# A nanobody against a bacterial cytoplasmic protein

The starting design was a nanobody modelled against a bacterial cytoplasmic protein, with all three of its complementarity-determining regions (CDRs) resting on a surface made mostly of loops.

Target sequence: MDLDLLRAHRHSADHREELLASERCGCFQCLAIFAPQAIGEWIDTPPDAPDDDAAGTTGLCPRCGVDALIGSASGFPIEREFLQAMRERWFGGG

Starting nanobody: QVQLQESGGGLVQAGGSLRLSCAASGTTVSKYSMGWYRQAPGKEREFVAAITRLGILHYADSVKGRFTISRDNAKNTVYLQMNSLKPEDTAVYYCAVNARINPGYYDGSYWGQGTQVTVSS

This is the structural model for those sequences.
């Protein structure tokens, strides 16, 4: 379990292609589950980038705005229980 | 070149209010996720608040209900309204572009020099 949570976390940044290839994406901060098409914001674009479509590589949760997404294409389960375990590990109990 | 200049800090009594400003040049605050972080002496920098490009807001649990992040696109400026201040809010406050909240990937993409906030009991 601990090793699975560490490995899943490596899929939570710089993951645009993986998220877009996923059937489901999940946020381990707010536990929302959604299709990748719901992702409307990306980060890791240089601050001096042009105004056009920026090539951000890390997705933000469309519900809470936190950069805490994993996609099903990672091979990890996009289910409430697994996302809750990720939230506890990375954001603490609550 | 990107520059972020924080201002509005100072000494205030517990229960008081301050508004911090982050004036940006070389970048456009409405195009990026913008955030505030803080660092107390001898402690690691911690997340305070963020506003995404599309206007989604997020706050650290310790400041929810007391702090409000906002931006004024015409002035290219991000604000942090801090109410009901407590001594534990004492820190240097930093504005940042591309705010990150995910632990382990938290790094400074671009930061200002900070503004000191001191809350006396």
């Amino acid at each position: 379990m601990d090793l699975d949570l560490l490995r899943a976390h490596r899929h939570s940044a710089d993951h645009r292609e993986e998220l877009l290839a996923s059937e489901r994406c999940g946020c381990f901060q707010c536990l929302a589950i959604f299709a990748p098409q719901a992702i409307g914001e990306w980060i890791d674009t240089p601050p001096d980038a042009p105004d056009d479509d920026a090539a951000g590589t890390t997705g933000l949760c469309p519900r809470c705005g936190v950069d805490a997404l994993i996609g099903s294409a990672s091979g990890f389960p996009i289910e409430r229980e697994f996302l809750q375990a990720m939230r506890e590990r990375w954001f603490g109990g609550g | 070149q990107v520059q972020l200049q924080e201002s509005g800090g100072g000494l205030v009594q517990a229960g008081g209010s301050l508004r911090l400003s982050c004036a940006a040049s070389g970048t456009t605050v409405s195009k990026y996720s913008m955030g505030w972080y803080r660092q107390a002496p001898g402690k690691e920098r911690e997340f305070v608040a963020a506003i995404t490009r599309l206007g989604i807001l997020h706050y650290a649990d310790s400041v929810k209900g007391r702090f409000t992040i906002s931006r004024d696109n015409a002035k290219n400026t991000v604000y942090l309204q801090m109410n009901s201040l407590k001594p534990e809010d004492t820190a240097v406050y930093y504005c940042a572009v591309n705010a990150r909240i995910n632990p382990g990937y938290y790094d400074g993409s671009y930061w200002g020099q900070g503004t000191q906030v001191t809350v006396s009991s």

Residues are numbered sequentially along each chain, not by an antibody scheme. CDR1 lay along the target loop from T45 to D51, whose P47 was surrounded by the binder's V2, T27, Y32, V97 and Y110. CDR2 met the target around E41 and G65, while CDR3 reached target D44, D67 and the helical residues H9, W90 and F91.

All structures and changes in binding were computed, not measured. Each mutant was made from the best design so far, called the reference, and compared with it.

## Y32Q and S33N

In CDR1, Y32 lay against target T45 and hydrogen-bonded to the P47 backbone, while S33 only grazed target I43. In essence, Y32Q and S33N left predicted binding as it was. Q32 rested on target P47 and N33 on target I43, so new packing may have offset the lost bond. The reference was unchanged.

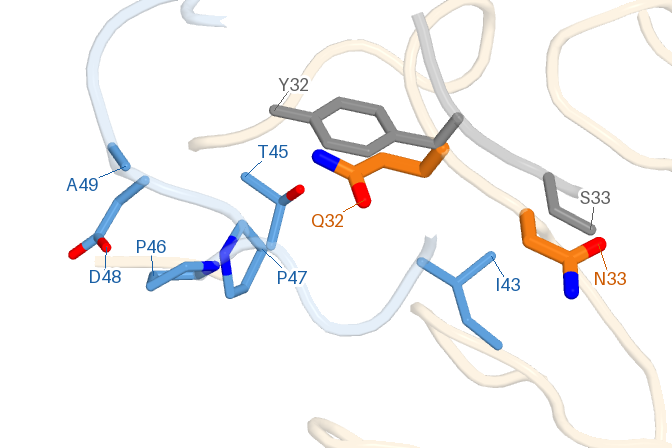
Y32Q and S33N near target I43, T45 and P47, with old side chains in gray, new ones in orange and target residues in blue. The close-ups each come from a single predicted structure, whose polar contacts are dashed; a bond that most other predictions lack is treated as absent in the text.

## Y32D and P103F

Y32D replaced the same tyrosine, and P103F replaced a CDR3 proline that sat against target W90 and F91 and bonded through its backbone to target H9. Predicted affinity diminished, and the mutant was set aside. D32 made hydrogen bonds to target D44 and T45, but F103 found no lasting contact. Either the lost proline packing or a negative charge beside an acidic loop could have been responsible.

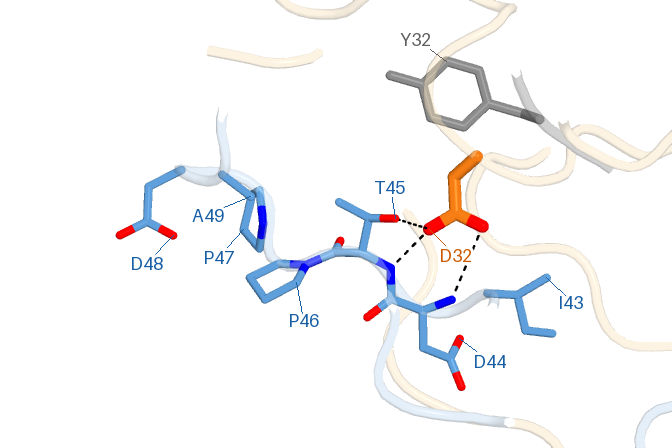
Y32D beside the target loop from I43 to A49.

## L54R and H58N

In CDR2, L54 touched target E41 and bonded to it through the backbone, while H58 leaned on target V66. Carrying L54R and H58N, the nanobody was predicted to bind more strongly, and it became the reference. R54 kept the E41 contacts and added a hydrogen bond to the target's G40 backbone, and N58 bonded to the backbone of target C64. Both bonds may have helped, as may a positive charge near acidic residues.

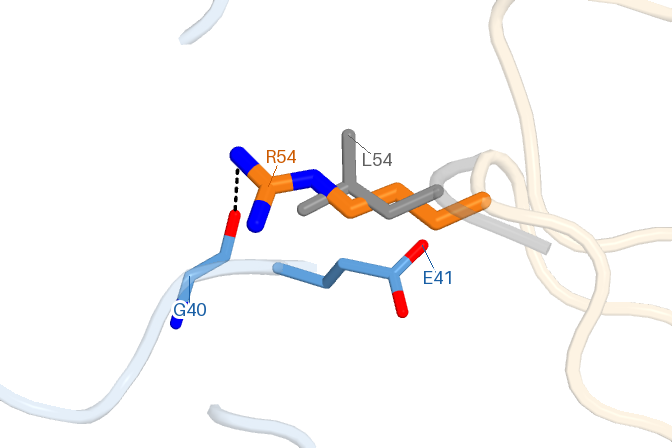
L54R beside target G40 and E41.

## I56N and N98Y

I56 in CDR2 covered target G65, and N98 in CDR3 hydrogen-bonded to the backbone of target D44 and T45. The net effect of I56N and N98Y was a large reduction in predicted binding, and both were dropped. Neither new residue made more than glancing contact, and the binder's V2 and T27 lost hold of target P47. A rigid ring may have fitted poorly beside the loop, although the lost isoleucine packing could also have mattered.

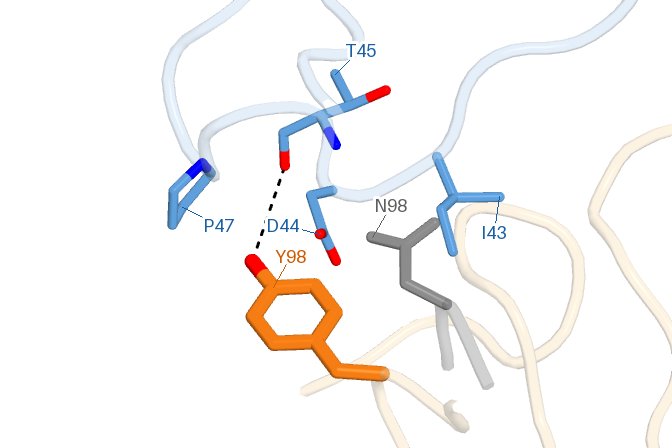
N98Y near target I43, D44, T45 and P47.

## N98F and P103S

N98F removed the amide that bonded to target D44 and T45, and P103S removed the ring that met target W90 and F91. Computed affinity fell far below that of the reference, which stood. No reliable pose emerged, so the new contacts could not be read. The loss of two CDR3 anchors at once was a plausible cause.

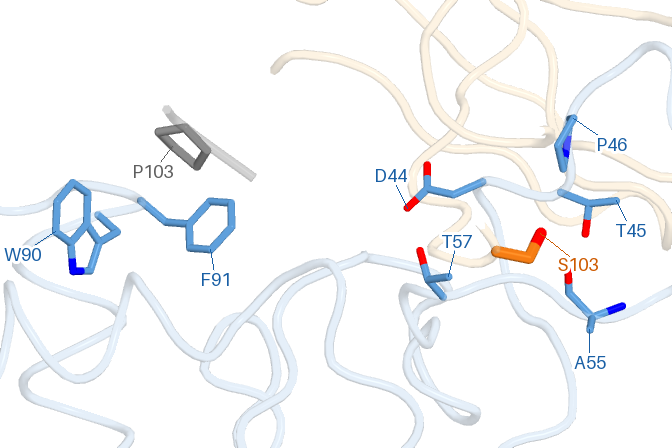
P103S, laid onto the reference pose, with target residues including W90 and F91.

## R53K and Y105F

R53 in CDR2 bonded to target E41 through its backbone, and Y105 in CDR3 lay on target H9 and A13. With R53K and Y105F, the nanobody was expected to bind about as well as the reference, which was retained. All of these contacts survived. The mutations preserved a positive charge and an aromatic ring, which probably explained the tolerance.

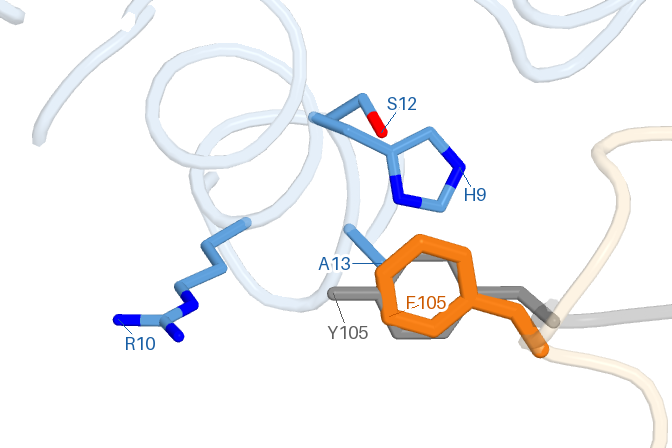
Y105F beside target H9, R10, S12 and A13.

## T52I and Y110V

T52 in CDR2 hydrogen-bonded to target E41 and touched L60 and G65, while Y110 in CDR3 rested on target P47. Together, T52I and Y110V sharply reduced predicted binding and were discarded. I52 lay against target E41 and L60 but had no hydroxyl to offer, and both V110 and the binder's T27 lost contact with P47. The cost could have arisen at either site.

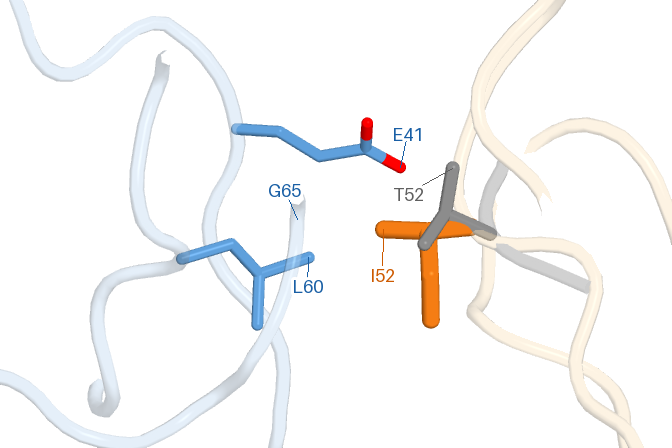
T52I among target E41, L60 and G65.

## R53W and Y110M

R53W altered the residue whose backbone held target E41, and Y110M replaced the ring on target P47. Modelled affinity declined, so the reference stayed. W53 added contacts with E41, but M110 had no stable partner, and the binder's T27 and Y32 each lost a contact with P47. As with valine at 110, removing the tyrosine appeared to loosen the cluster, though the lost charge at 53 may have contributed.

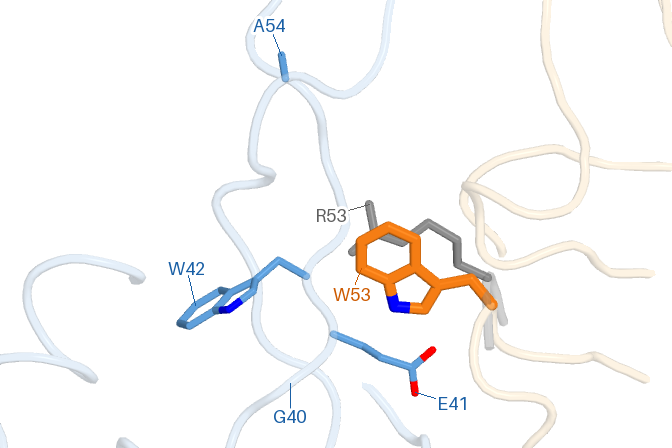
R53W near target G40, E41, W42 and A54.

## I101H and P103Y

In CDR3, I101 touched target V66 and made a backbone bond to D67, while P103 met target H9, W90 and F91. Bearing I101H and P103Y, the nanobody was predicted to be a weaker binder and was not kept. H101 preserved the isoleucine's contacts, but Y103 held only target W90. The pose shifted, and the binder's V2 and T27 left target P47, perhaps because the tyrosine could not occupy the proline's compact seat.

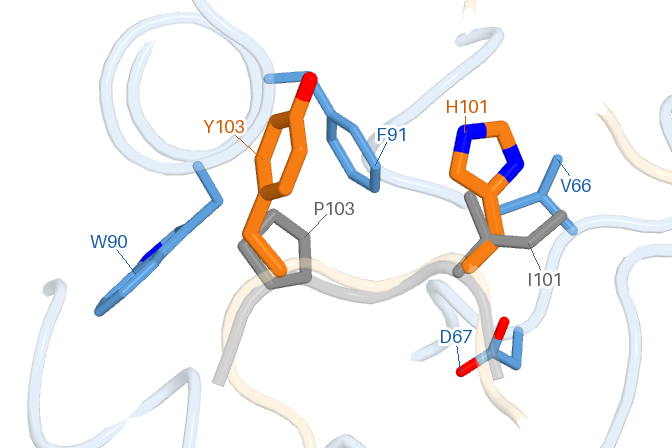
I101H and P103Y with target V66, D67, W90 and F91.

## I56R and L57T

In CDR2, I56 lay over target G65, whereas L57 had no persistent contact. With I56R and L57T, predicted affinity was greatly diminished, and the pair was rejected. R56 still touched G65 and formed a salt bridge with target E41, T57 stayed uninvolved, and the binder's V2 and T27 lost target P47. The local contacts did not explain so large a decline.

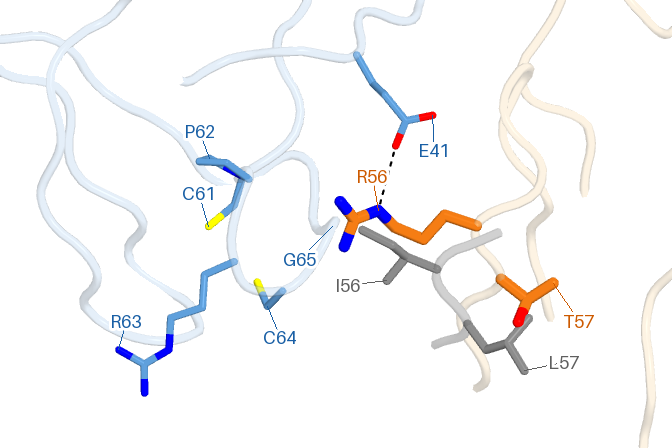
I56R and L57T near target E41 and the stretch from C61 to G65.

## P103I and Y110V

These mutations removed two CDR3 rings, the proline against target W90 and F91 and the tyrosine against target P47. The mutant was expected to bind far more weakly than the reference and went no further. I103 merely brushed target H9, and V110 made no sustained contact. Hydrophobic character alone seemed insufficient to replace the shapes of the original pair.

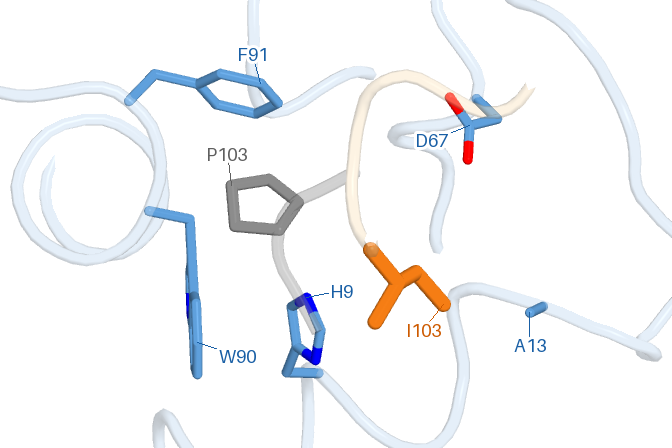
P103I with target H9, A13, D67, W90 and F91.

## S33R and T52S

S33 in CDR1 scarcely reached target I43, and T52 in CDR2 bonded to target E41 while touching L60 and G65. In combination, S33R and T52S boosted predicted binding, giving a new reference. R33 lay along target I43, hydrogen-bonded to the G65 backbone and formed a salt bridge with D67. S52 gave up the threonine's packing but, unlike isoleucine, kept the bond to E41. The arginine's reach offered a likely explanation, although neither mutation was tested alone.

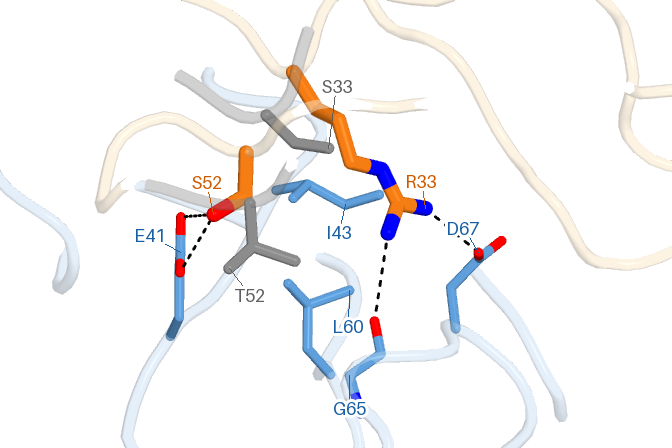
S33R and T52S among target E41, I43, L60, G65 and D67.

## L57I and G108L

Neither L57 in CDR2 nor G108 in CDR3 was in regular contact with the target. After L57I and G108L, computed affinity was essentially retained, and the reference did not change. The new side chains also stayed clear of the target, which presumably left them little influence.

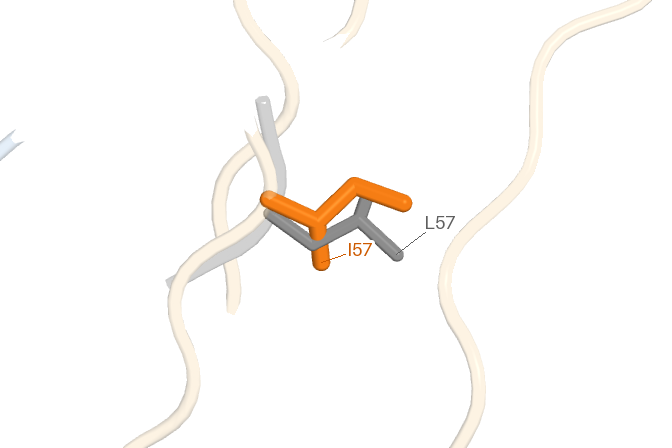
L57I, with no target residue near enough to be drawn.

## Y32K and N98K

In the reference, Y32 now only skimmed target T45, while N98 touched target D44 and bonded to its backbone. Carrying Y32K and N98K, the nanobody was predicted to be a stronger binder and took over as the reference.

K32 hydrogen-bonded to the backbone of target T45, P46 and A49, lay against P47 and P50, and formed a salt bridge with D51. K98 rested on target D44 and P47, and the binder's K31 gained a backbone bond with target D51. Flexible, positive side chains probably suited this acidic loop better than the aspartate tried at 32 or the rings tried at 98, though the two lysines' contributions could not be separated.

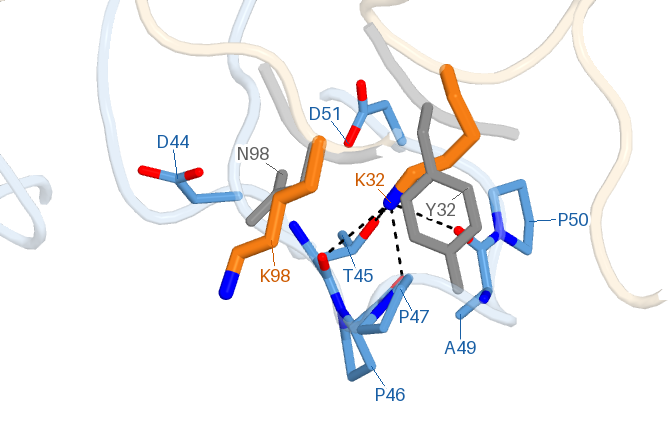
Y32K and N98K along the target loop from D44 to D51.

## K32Y and R54L

These mutations restored two starting residues. K32 held the target loop from T45 to D51, and R54 contacted target G40 and E41 and by now formed a salt bridge with target D53. The double reversion reduced predicted binding and was not adopted. Y32 hardly touched T45, and L54 kept only the E41 contacts. The result supported the value of the two basic residues as a pair.

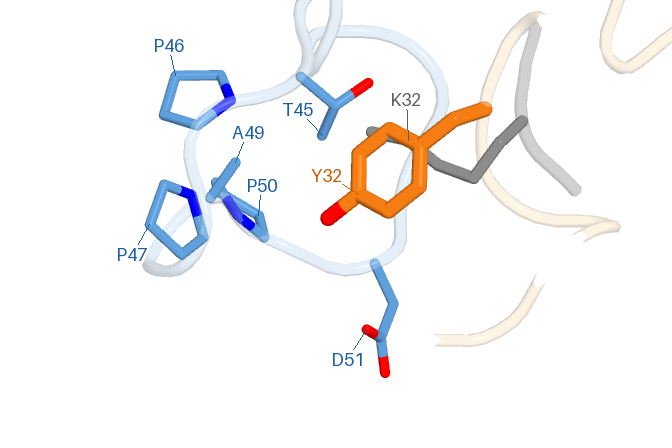
K32Y beside target T45, P46, P47, A49, P50 and D51.

## R100I and G104L

In CDR3, R100 formed salt bridges with target D14 and D44, and G104 lay just within reach of target H9. Predicted affinity dropped steeply with R100I and G104L, leaving the reference in place. I100 made only marginal contacts, while L104 settled against target H9 and W90. The added packing apparently could not repay two lost salt bridges, and replacing glycine may also have strained the loop.

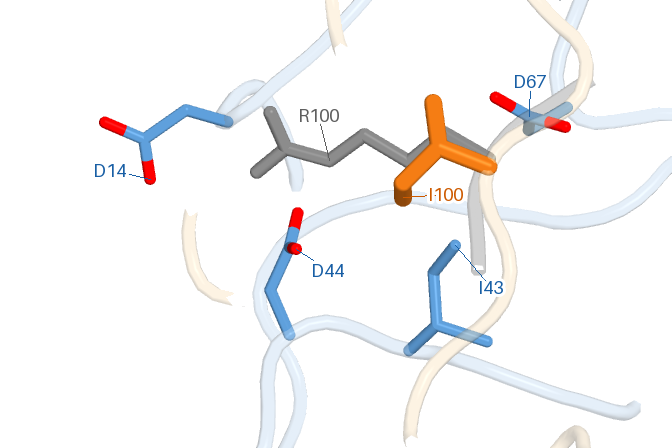
R100I among target D14, I43, D44 and D67.

## I101F and Y110E

The binder's I101 sat on target V66 with a backbone bond to D67, and its Y110 flanked target P47. With I101F and Y110E, the nanobody was modelled as a much weaker binder and was set aside. F101 extended its packing to target Q29 and F91, but E110 found no partner, and the binder's V2 and T27 lost contacts with P47. Trading a ring for a negative charge near the acidic loop was a plausible cause, though the larger residue at 101 could have shared the blame.

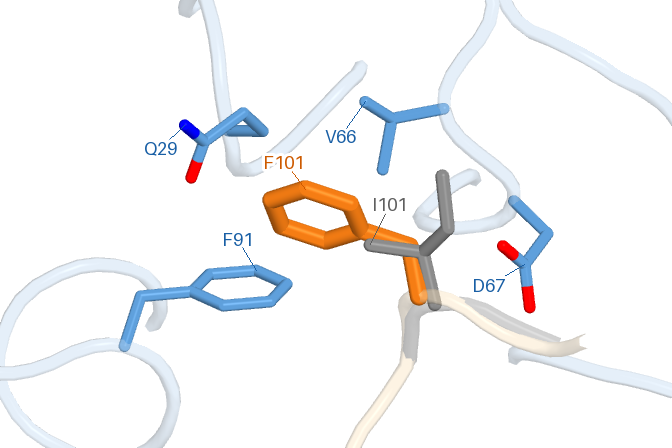
I101F with target Q29, V66, D67 and F91.

## R54Q and Y105K

R54 in CDR2 engaged target G40, E41 and D53, while Y105 in CDR3 lay on target H9 and A13 and bonded to the H9 and R10 backbone. R54Q and Y105K greatly reduced predicted binding and were not carried forward. Q54 kept the hydrogen bonds but lost the salt bridge, and K105 kept the packing but lost the hydrogen bonds. Contacts with target P47 also thinned. Both the missing charge at 54 and a lysine close to target R10 may have been costly.

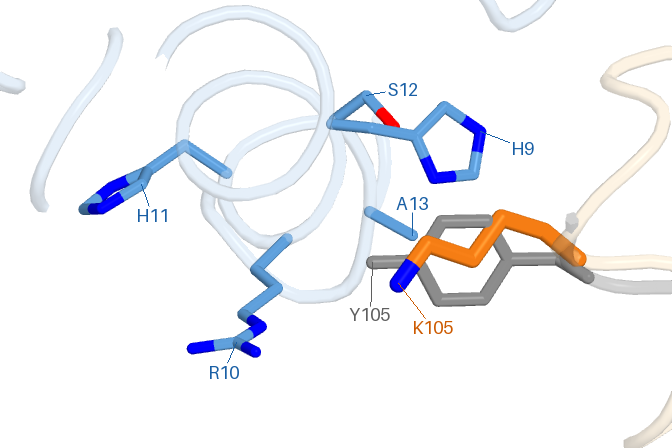
Y105K beside target residues H9 to A13.

## The final design

The best design combined Y32K, S33R, T52S, L54R, H58N and N98K. It had a confidently modelled interface and was predicted to bind far better than the starting nanobody.

Final sequence: QVQLQESGGGLVQAGGSLRLSCAASGTTVSKKRMGWYRQAPGKEREFVAAISRRGILNYADSVKGRFTISRDNAKNTVYLQMNSLKPEDTAVYYCAVKARINPGYYDGSYWGQGTQVTVSS

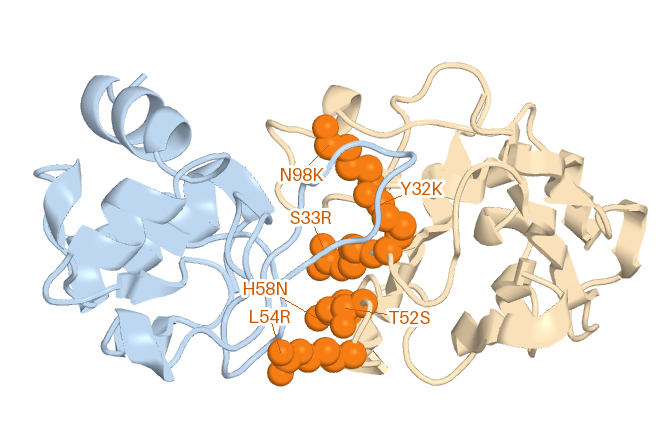
The final complex, with the target in pale blue, the binder in pale orange and side chains that differ from the start as orange spheres.

## What the target wants from a binder

The predictions favored long, positive side chains that could reach the target's carboxylates and exposed loop backbone. Binder K32 paired with target D51, R33 with D67, R54 with D53, and R100 with D14 and D44, while binder K98 lay against D44 and P47. Small polar residues completed this network, with a hydroxyl at binder position 52 for target E41 and asparagine at 58 for the C64 backbone.

They also favored keeping the binder's shaped packing residues: P103 by target W90 and F91, Y110 on P47, an aromatic ring at 105 over H9 and A13, and isoleucines at 56 and 101.

Because mutations came in pairs, these individual preferences remained inferences. The changes to avoid appeared to be acids at binder positions 32 and 110, aromatic rings at 98, loss of charge at 54 or 100, and replacement of P103 or Y110. Positive charge was not favored everywhere, since mutants with arginine at 56 or lysine at 105 were predicted to bind far worse. Many of the mutants with lower predicted affinity gained a local contact while losing others around target P47, so a new interaction was best judged against the whole interface.